# Binder design against a Leifsonia nucleoside triphosphate pyrophosphatase

A proline on the loop just beyond an alanine-rich helix marks this site on the nucleoside triphosphate pyrophosphatase of Leifsonia xyli subsp. xyli. All structures were computed, and whether a substitution raised, lowered or preserved binding was judged by computation too, without measurement.

Target sequence: MRLYLASTSPARLALLRAAGIEPVVVPSQVDEPAAVAAAEAEHGPLSPDAMVQLLARLKAEAVRGALDGEPIDGLVFGGDSAFAIDGALHGKPHRPEIARERWRAQRGRTGRLHSGHWLIDHRGGVENAAVGATAVAAVSFADVTDAEIDAYIASGEPLEVAGAFTIDSLGGPFIRRVEGDPSTVVGLSLSTLRDLVRQLRIEWTELWNRAGVSL

Starting minibinder, 92 residues: MEELREELKYLRKVLKDLEKRINSLPDDEGNEEYRKIKREIKNLYLVIKRVRGEIDYDDPSLYFEIKDKLDGQKKLLGALEKKLNKYIKKNQ

Predicted complex (target, then binder):
Amino acid sequence: MRLYLASTSPARLALLRAAGIEPVVVPSQVDEPAAVAAAEAEHGPLSPDAMVQLLARLKAEAVRGALDGEPIDGLVFGGDSAFAIDGALHGKPHRPEIARERWRAQRGRTGRLHSGHWLIDHRGGVENAAVGATAVAAVSFADVTDAEIDAYIASGEPLEVAGAFTIDSLGGPFIRRVEGDPSTVVGLSLSTLRDLVRQLRIEWTELWNRAGVSL
Amino acid sequence: MEELREELKYLRKVLKDLEKRINSLPDDEGNEEYRKIKREIKNLYLVIKRVRGEIDYDDPSLYFEIKDKLDGQKKLLGALEKKLNKYIKKNQ
Repeated sequence: MRLYLASTSPARLALLRAAGIEPVVVPSQVDEPAAVAAAEAEHGPLSPDAMVQLLARLKAEAVRGALDGEPIDGLVFGGDSAFAIDGALHGKPHRPEIARERWRAQRGRTGRLHSGHWLIDHRGGVENAAVGATAVAAVSFADVTDAEIDAYIASGEPLEVAGAFTIDSLGGPFIRRVEGDPSTVVGLSLSTLRDLVRQLRIEWTELWNRAGVSL
Repeated sequence: MEELREELKYLRKVLKDLEKRINSLPDDEGNEEYRKIKREIKNLYLVIKRVRGEIDYDDPSLYFEIKDKLDGQKKLLGALEKKLNKYIKKNQ
């Protein structure tokens, strides 16, 4: 069974591939700031969960337009992530001075990774159903030294990741604990996605389609 | 952060002008487009208040998050002004 990934996130692609799923990658053309602003104009300020779920849904829904009339036969997944600490959302720092200030503020503390998940059942070329859920994981940072912060930033790794950290690469030693599904922190909650697949009455292993997985 | 504070002040001035323009018109609460414009103005004041609080927190690591919010609001205020202009023209 095909899974369409409405994301250009390398982390989400890597998670699915490691789980035995080769997705069809379909970049979505969602203007995220504009979409959030429009929703907040209509409904008032959004919580982090409401924001990531909105964007996950819009990304998944945009796949039909992005395929230029090609048939969709399978499941369409959209995702979005936001890192919150002290009630504020933290994205990609982009610049070293901002990443340094982020790490000086967050070391020794705990933040929350919010992940939105939207799954459309588009089997047989038509939309049959859609299901969604959010997931949250707590991430606790080690009490890293200024020298460690400077070296990590010099690597470039934290500049282009939400929250300015990784758990599965150079940032790994700087993370003391993850509470919840660790894949949430990486890019999507695999356990949440499995639950959504089962809500559509599909066995998760029906998505296994990579070499080395025999079904 | 001072750049973002000045941008927010400008966006709030734009929103206040839109409010003044619609409040200068006769009440049209039976018209859905009129109600929608009024509701959006009210909600955008709430969003601006939250963003101001984030700027006043003065955490430079939030620069790009706040900038993205302001860019989205700027586009929305432009669209809202067009809605108001269209409403005024239709109801003259």

The binder's second helix lay along target residues E40 to L46. Its third helix reached the target's alanine-rich helix, the strand around H90 and the helix bearing R102. Each design was built from, and compared with, the best so far, called the parent sequence.

## 1. E40D, V47A, E65H and D68K

Following E40D, V47A, E65H and D68K, the binder was predicted to bind far more weakly. No reliable pose emerged. In the parent sequence, binder E40 had rested on target A41, V47 on target E40 and P45, and D68 on target P33, while E65 paired with target R102. Shorter side chains and lost negative charge could both have mattered. The parent sequence stayed.

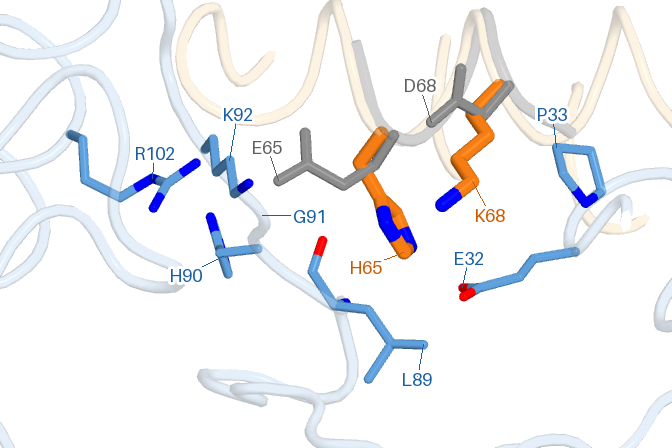
E65H and D68K overlaid on the parent pose near target P33, H90, G91 and R102, with old side chains gray, new ones orange and target residues blue. Only one of the repeated predictions is pictured each time, with dashes for its possible hydrogen bonds; only those that persist from model to model count as bonds in the text.

## 2. N43K, S61E, F64H and D68V

The predicted verdict on N43K, S61E, F64H and D68V was greatly reduced binding, and they were dropped. The complex could not be modelled with confidence. Binder N43 had hydrogen-bonded to the backbone of target A41 and E42, a close fit that a long lysine might not reproduce. Binder S61, F64 and D68 had also touched the target, so the cause remained unresolved.

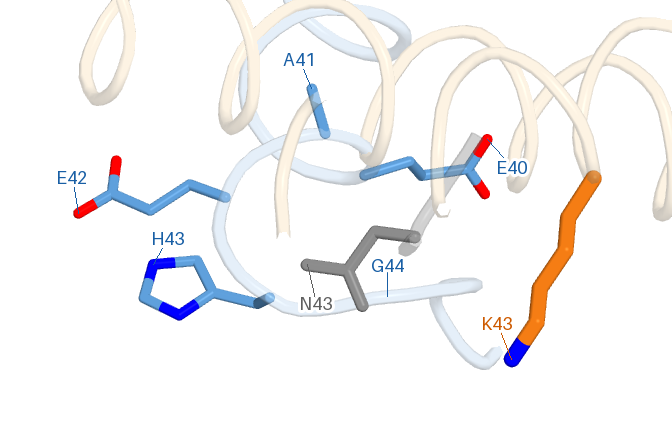
N43K overlaid on the parent pose beside target A41, E42 and G44.

## 3. E40K, L46I, V47F and R50L

With E40K, L46I, V47F and R50L, predicted binding deteriorated sharply relative to the parent sequence. No dependable pose remained, and nothing was kept. Binder L46, V47 and R50 had all gathered around target P45. R50 had also formed a salt bridge with target E40 and a hydrogen bond to the target's L46 backbone, neither of which a leucine side chain can supply.

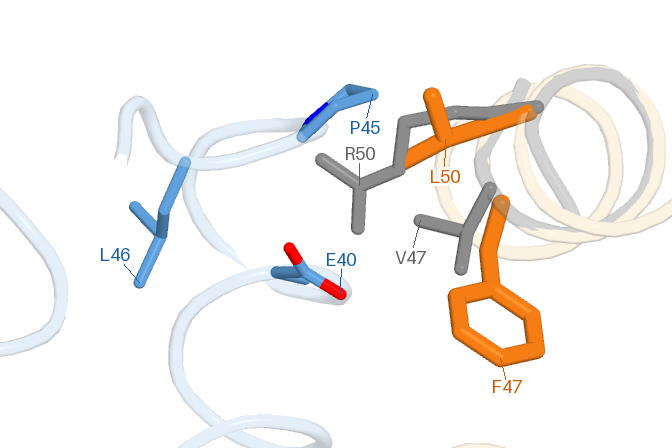
R50L and V47F overlaid on the parent pose at target E40, P45 and L46.

## 4. E40Q, L46K, I48F and G72A

Following E40Q, L46K, I48F and G72A, the binder was expected to bind more strongly, and this became the parent sequence. Binder Q40 kept the contact with target A41 and added a hydrogen bond to target E42, which also gained a salt bridge from binder R39. Removing a negative charge beside that glutamate plausibly helped.

Binder K46 still lay against target P45, A72 settled onto target P33 where glycine had only grazed it, and position 48 remained off the interface. Contacts with target D31 and A88, and one with H90, were lost. No substitution could be credited alone.

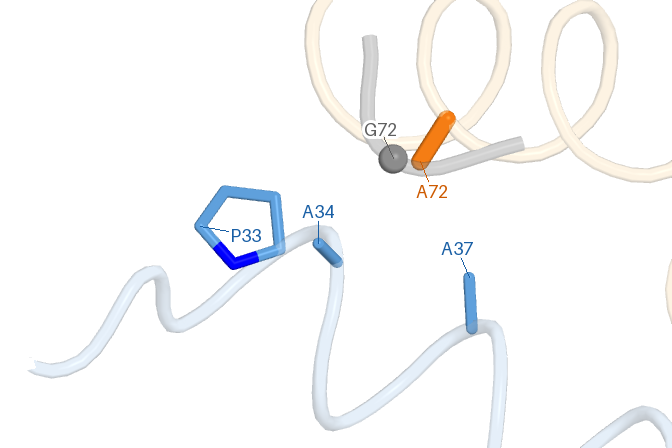
G72A beside target P33, A34 and A37.

## 5. V47I and F64I

The computed verdict on V47I and F64I was reduced binding, so both were discarded. Binder I47 kept target E40 but lost P45, and binder R50 lost its hold on target P45 and L46, perhaps displaced by the extra bulk. Binder I64 gave up the phenylalanine's packing on target R95. New contacts with target E42 and A38 evidently did not compensate.

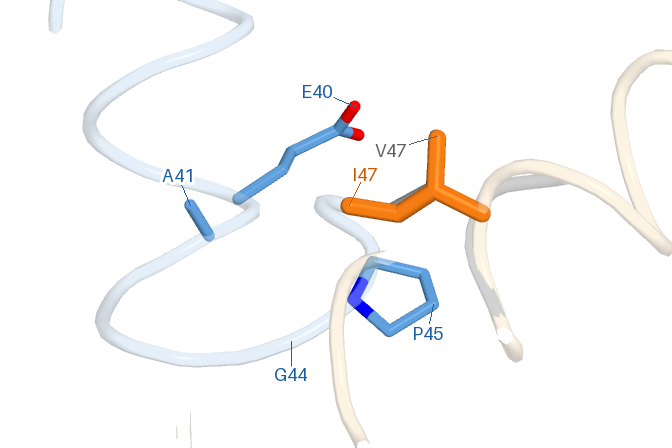
V47I beside target E40 and P45.

## 6. Q40L and L62F

For Q40L and L62F, modelled binding fell below that of the parent sequence, which was retained. Binder L40 still touched target A41 but could not hydrogen-bond to E42. F62 met target H90 as leucine had, while binder S61 lost its packing on target R102. The missing hydrogen bond was a plausible cost, though it was not isolated.

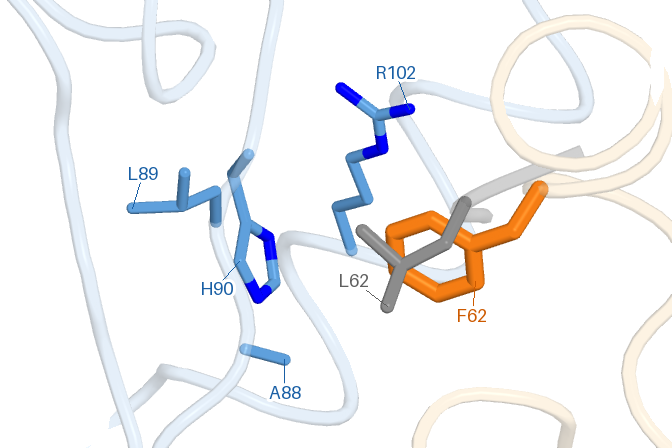
L62F beside target A88, H90 and R102.

## 7. R39L, N43A, R50K and E65N

Following R39L, N43A, R50K and E65N, the binder was predicted to bind much more weakly. It had no trustworthy pose and was set aside. Leucine and alanine could not replace the bonds from binder R39 and N43 to target E42 and A41, and N65 lacked the charge to pair with target R102. K50 stayed positive, but lysine may have been unable to reach both target E40 and the L46 backbone as arginine had.

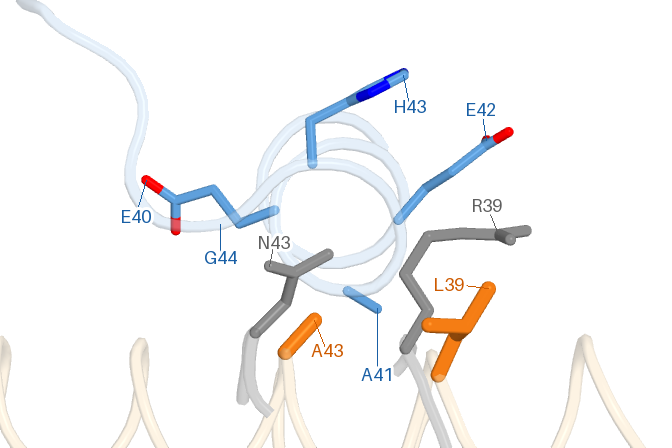
N43A and R39L beside target A41, E42 and G44.

## 8. Q40Y and S61D

The verdict on Q40Y and S61D was a predicted drop in binding, and neither was kept. Binder Y40 leaned on target A41 and E42 without glutamine's hydrogen bond, and D61 lost serine's contacts with target E101 and R102. The pose shifted, breaking binder R39's salt bridge and R50's loop contacts. Binder E3 reached target G91 and R102, but binder E7 came close to the like-charged target E40.

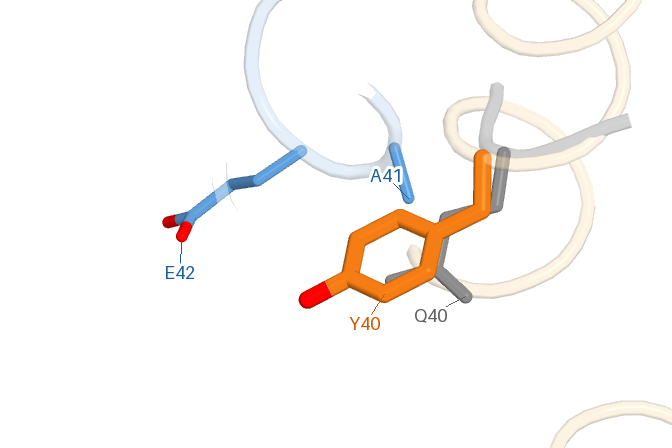
Q40Y beside target A41 and E42.

## 9. R39Y and R50S

With R39Y and R50S, computed binding deteriorated severely, leaving the parent sequence in place. No convincing pose was found. The binder's two arginines had paired with target E42 and E40, respectively, and both replacements were neutral. This suggested that the acidic helix end needed at least one of those partners.

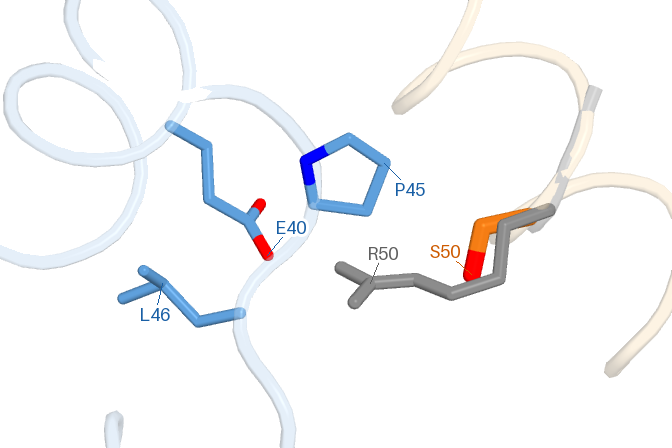
R50S overlaid on the parent pose at target E40, P45 and L46.

## 10. E6K and L76V

Following E6K and L76V, the binder was predicted to bind far more strongly, and both entered the parent sequence. Binder position 6 had no lasting target contact before or after, and V76 sat on target A37 as leucine had. The contacts did not explain the gain. A compact valine may have suited the shallow alanine surface, or the charge reversal may have acted at a distance.

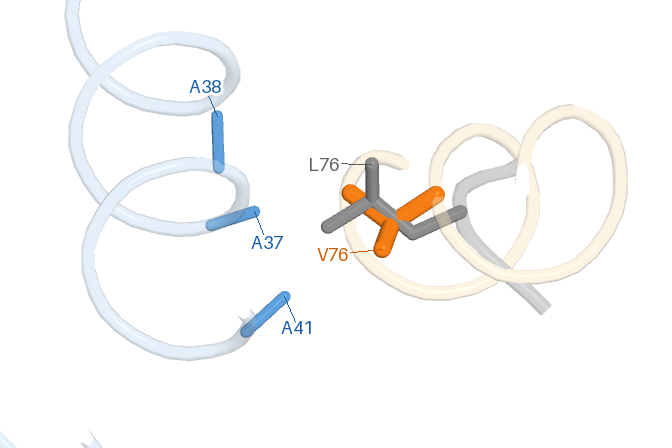
L76V beside target A37, A38 and A41.

## 11. Y57M and L62F

The modelled verdict on Y57M and L62F was essentially unchanged binding. Binder M57 lost tyrosine's hydrogen bond to target D86 and only brushed A88, while F62 added target A88 to its H90 contact. The effects may have offset each other, or both may have been small. The parent sequence stood.

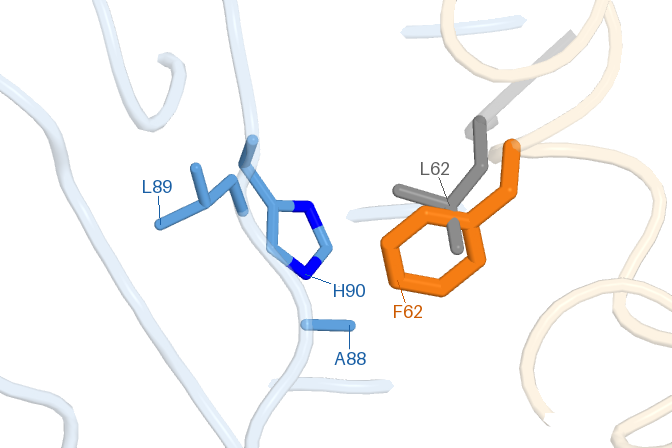
L62F beside target A88, L89 and H90.

## 12. S61D and V76E

For S61D and V76E, expected binding fell far below that of the parent sequence, and both were rejected. Binder D61 traded target E101 and R102 for R95, while binder L62 and F64 lost their packing on target H90 and R95. E76 spread across target A37, A38 and A41, but these alanines offered nothing to balance its charge, a likely penalty.

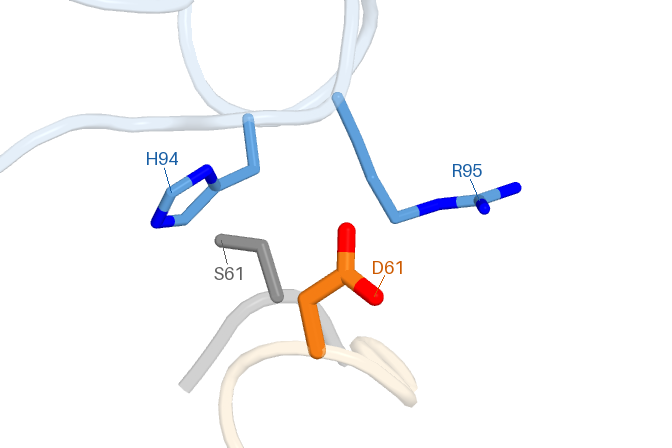
S61D near target H94 and R95, with the parent binder overlaid on the new pose.

## 13. Q40Y and N43Y

Following Q40Y and N43Y, the binder was computed to bind far more weakly. Its placement became uncertain, and it was not pursued. Two bulky rings had replaced the binder amides that hydrogen-bonded to target A41 and E42. Q40Y had retained a pose in design 8, which pointed tentatively to N43Y or to the rings crowding each other.

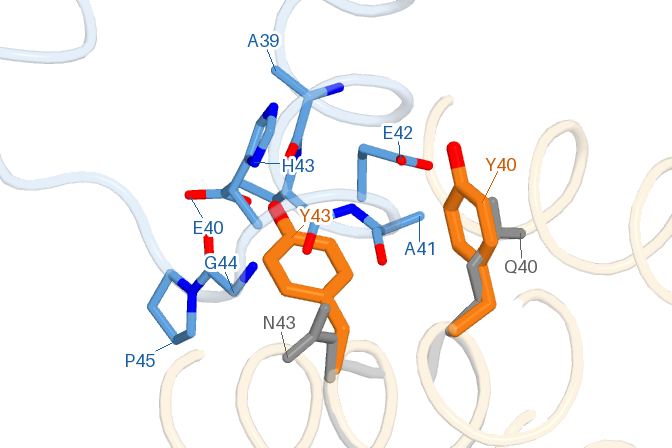
N43Y and Q40Y overlaid on the parent pose along target A41 to G44.

## 14. Y57K and E65Q

The predicted verdict on Y57K and E65Q was improved binding, giving a new parent sequence. Binder K57 hydrogen-bonded to the backbone of target D86 and added packing on A88. Q65 surrendered the salt bridge to target R102 and its packing on H90 and G91, but bonded to the backbone of both L89 and G91. Binder S61 also loosened from target R102. An amide can donate as well as accept hydrogen bonds, which may have suited this exposed backbone.

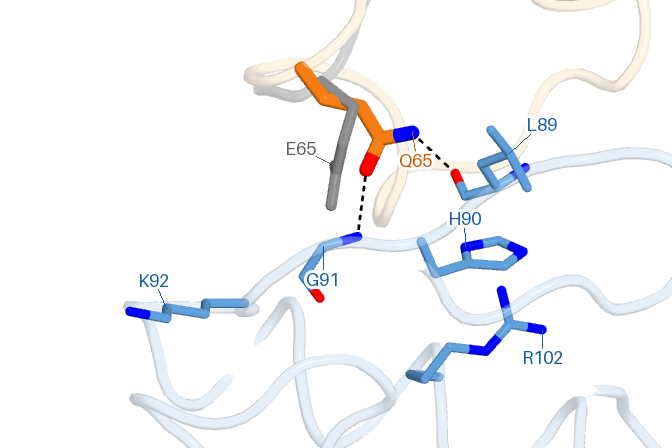
E65Q beside target L89, G91 and R102.

## 15. R52E, L62E, Q65E and V76I

With R52E, L62E, Q65E and V76I, predicted binding deteriorated, so the parent sequence remained. Binder E62 scarcely reached target A88 and H90, where leucine had packed, and E65 kept the bond to target G91 but lost L89. I76 added target A38 to its A37 contact, and binder position 52 stayed off the interface. A weaker grip on the strand was a reasonable explanation.

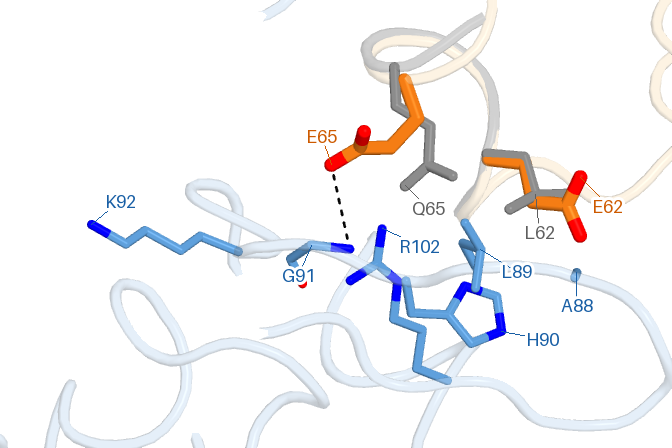
Q65E and L62E beside target A88 to G91.

## 16. S61Y, L62M, F64W and D68V

Following S61Y, L62M, F64W and D68V, the binder was expected to bind about as strongly as before, and the parent sequence was kept. Binder Y61 gained packing on target I98 and E101, and V68 on target P33. M62 only skimmed the target strand, and W64 lost target R95. Gains and losses may have cancelled.

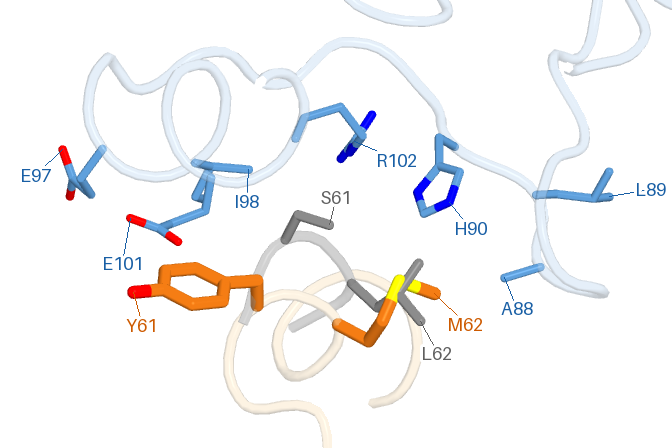
S61Y and L62M near target A88, H90, I98 and E101.

## What the predictions favored

Design 14 was the best overall, carrying E6K, E40Q, L46K, I48F, Y57K, E65Q, G72A and L76V. Its interface was modelled with confidence, and its predicted binding far exceeded that of the start.

Final sequence: MEELRKELKYLRKVLKDLEKRINSLPDDEGNEEYRKIKRQIKNLYKVFKRVRGEIDKDDPSLYFQIKDKLDAQKKVLGALEKKLNKYIKKNQ

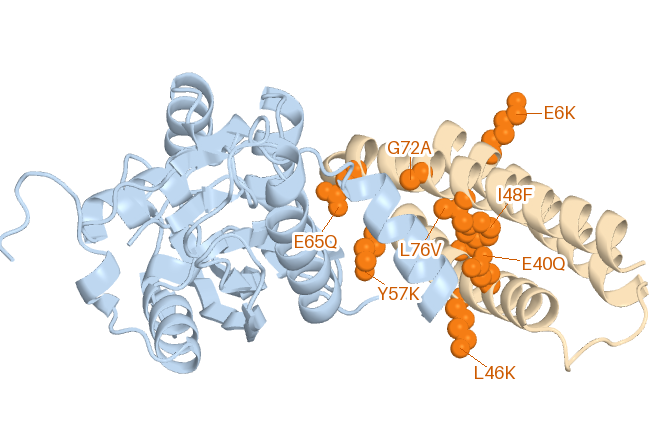
The final complex, with the target pale blue, the binder pale orange and side chains that differ from the start as orange spheres.

At the target's acidic helix end, the predictions favored binder Q40 and N43 as hydrogen-bonding amides and R50 as the partner for target E40 and the L46 backbone. Binder L44 covered target A41, while K46 and V47 flanked target P45. Along the target strand and its adjoining loops, they favored backbone bonds from binder K57 and Q65, with leucine or possibly phenylalanine at 62. Binder P60 and F64 rested on target E101 and R95, and small nonpolar A72 and V76 suited target P33 and A37.

Substitutions were always combined, so these preferences remained inferences. The predictions argued against acidic side chains at binder positions 61, 62 and 76, and against leucine, tyrosine or extra charge at 40. Above all they favored preserving binder N43 and R50, since every design that replaced either lost a reliable pose.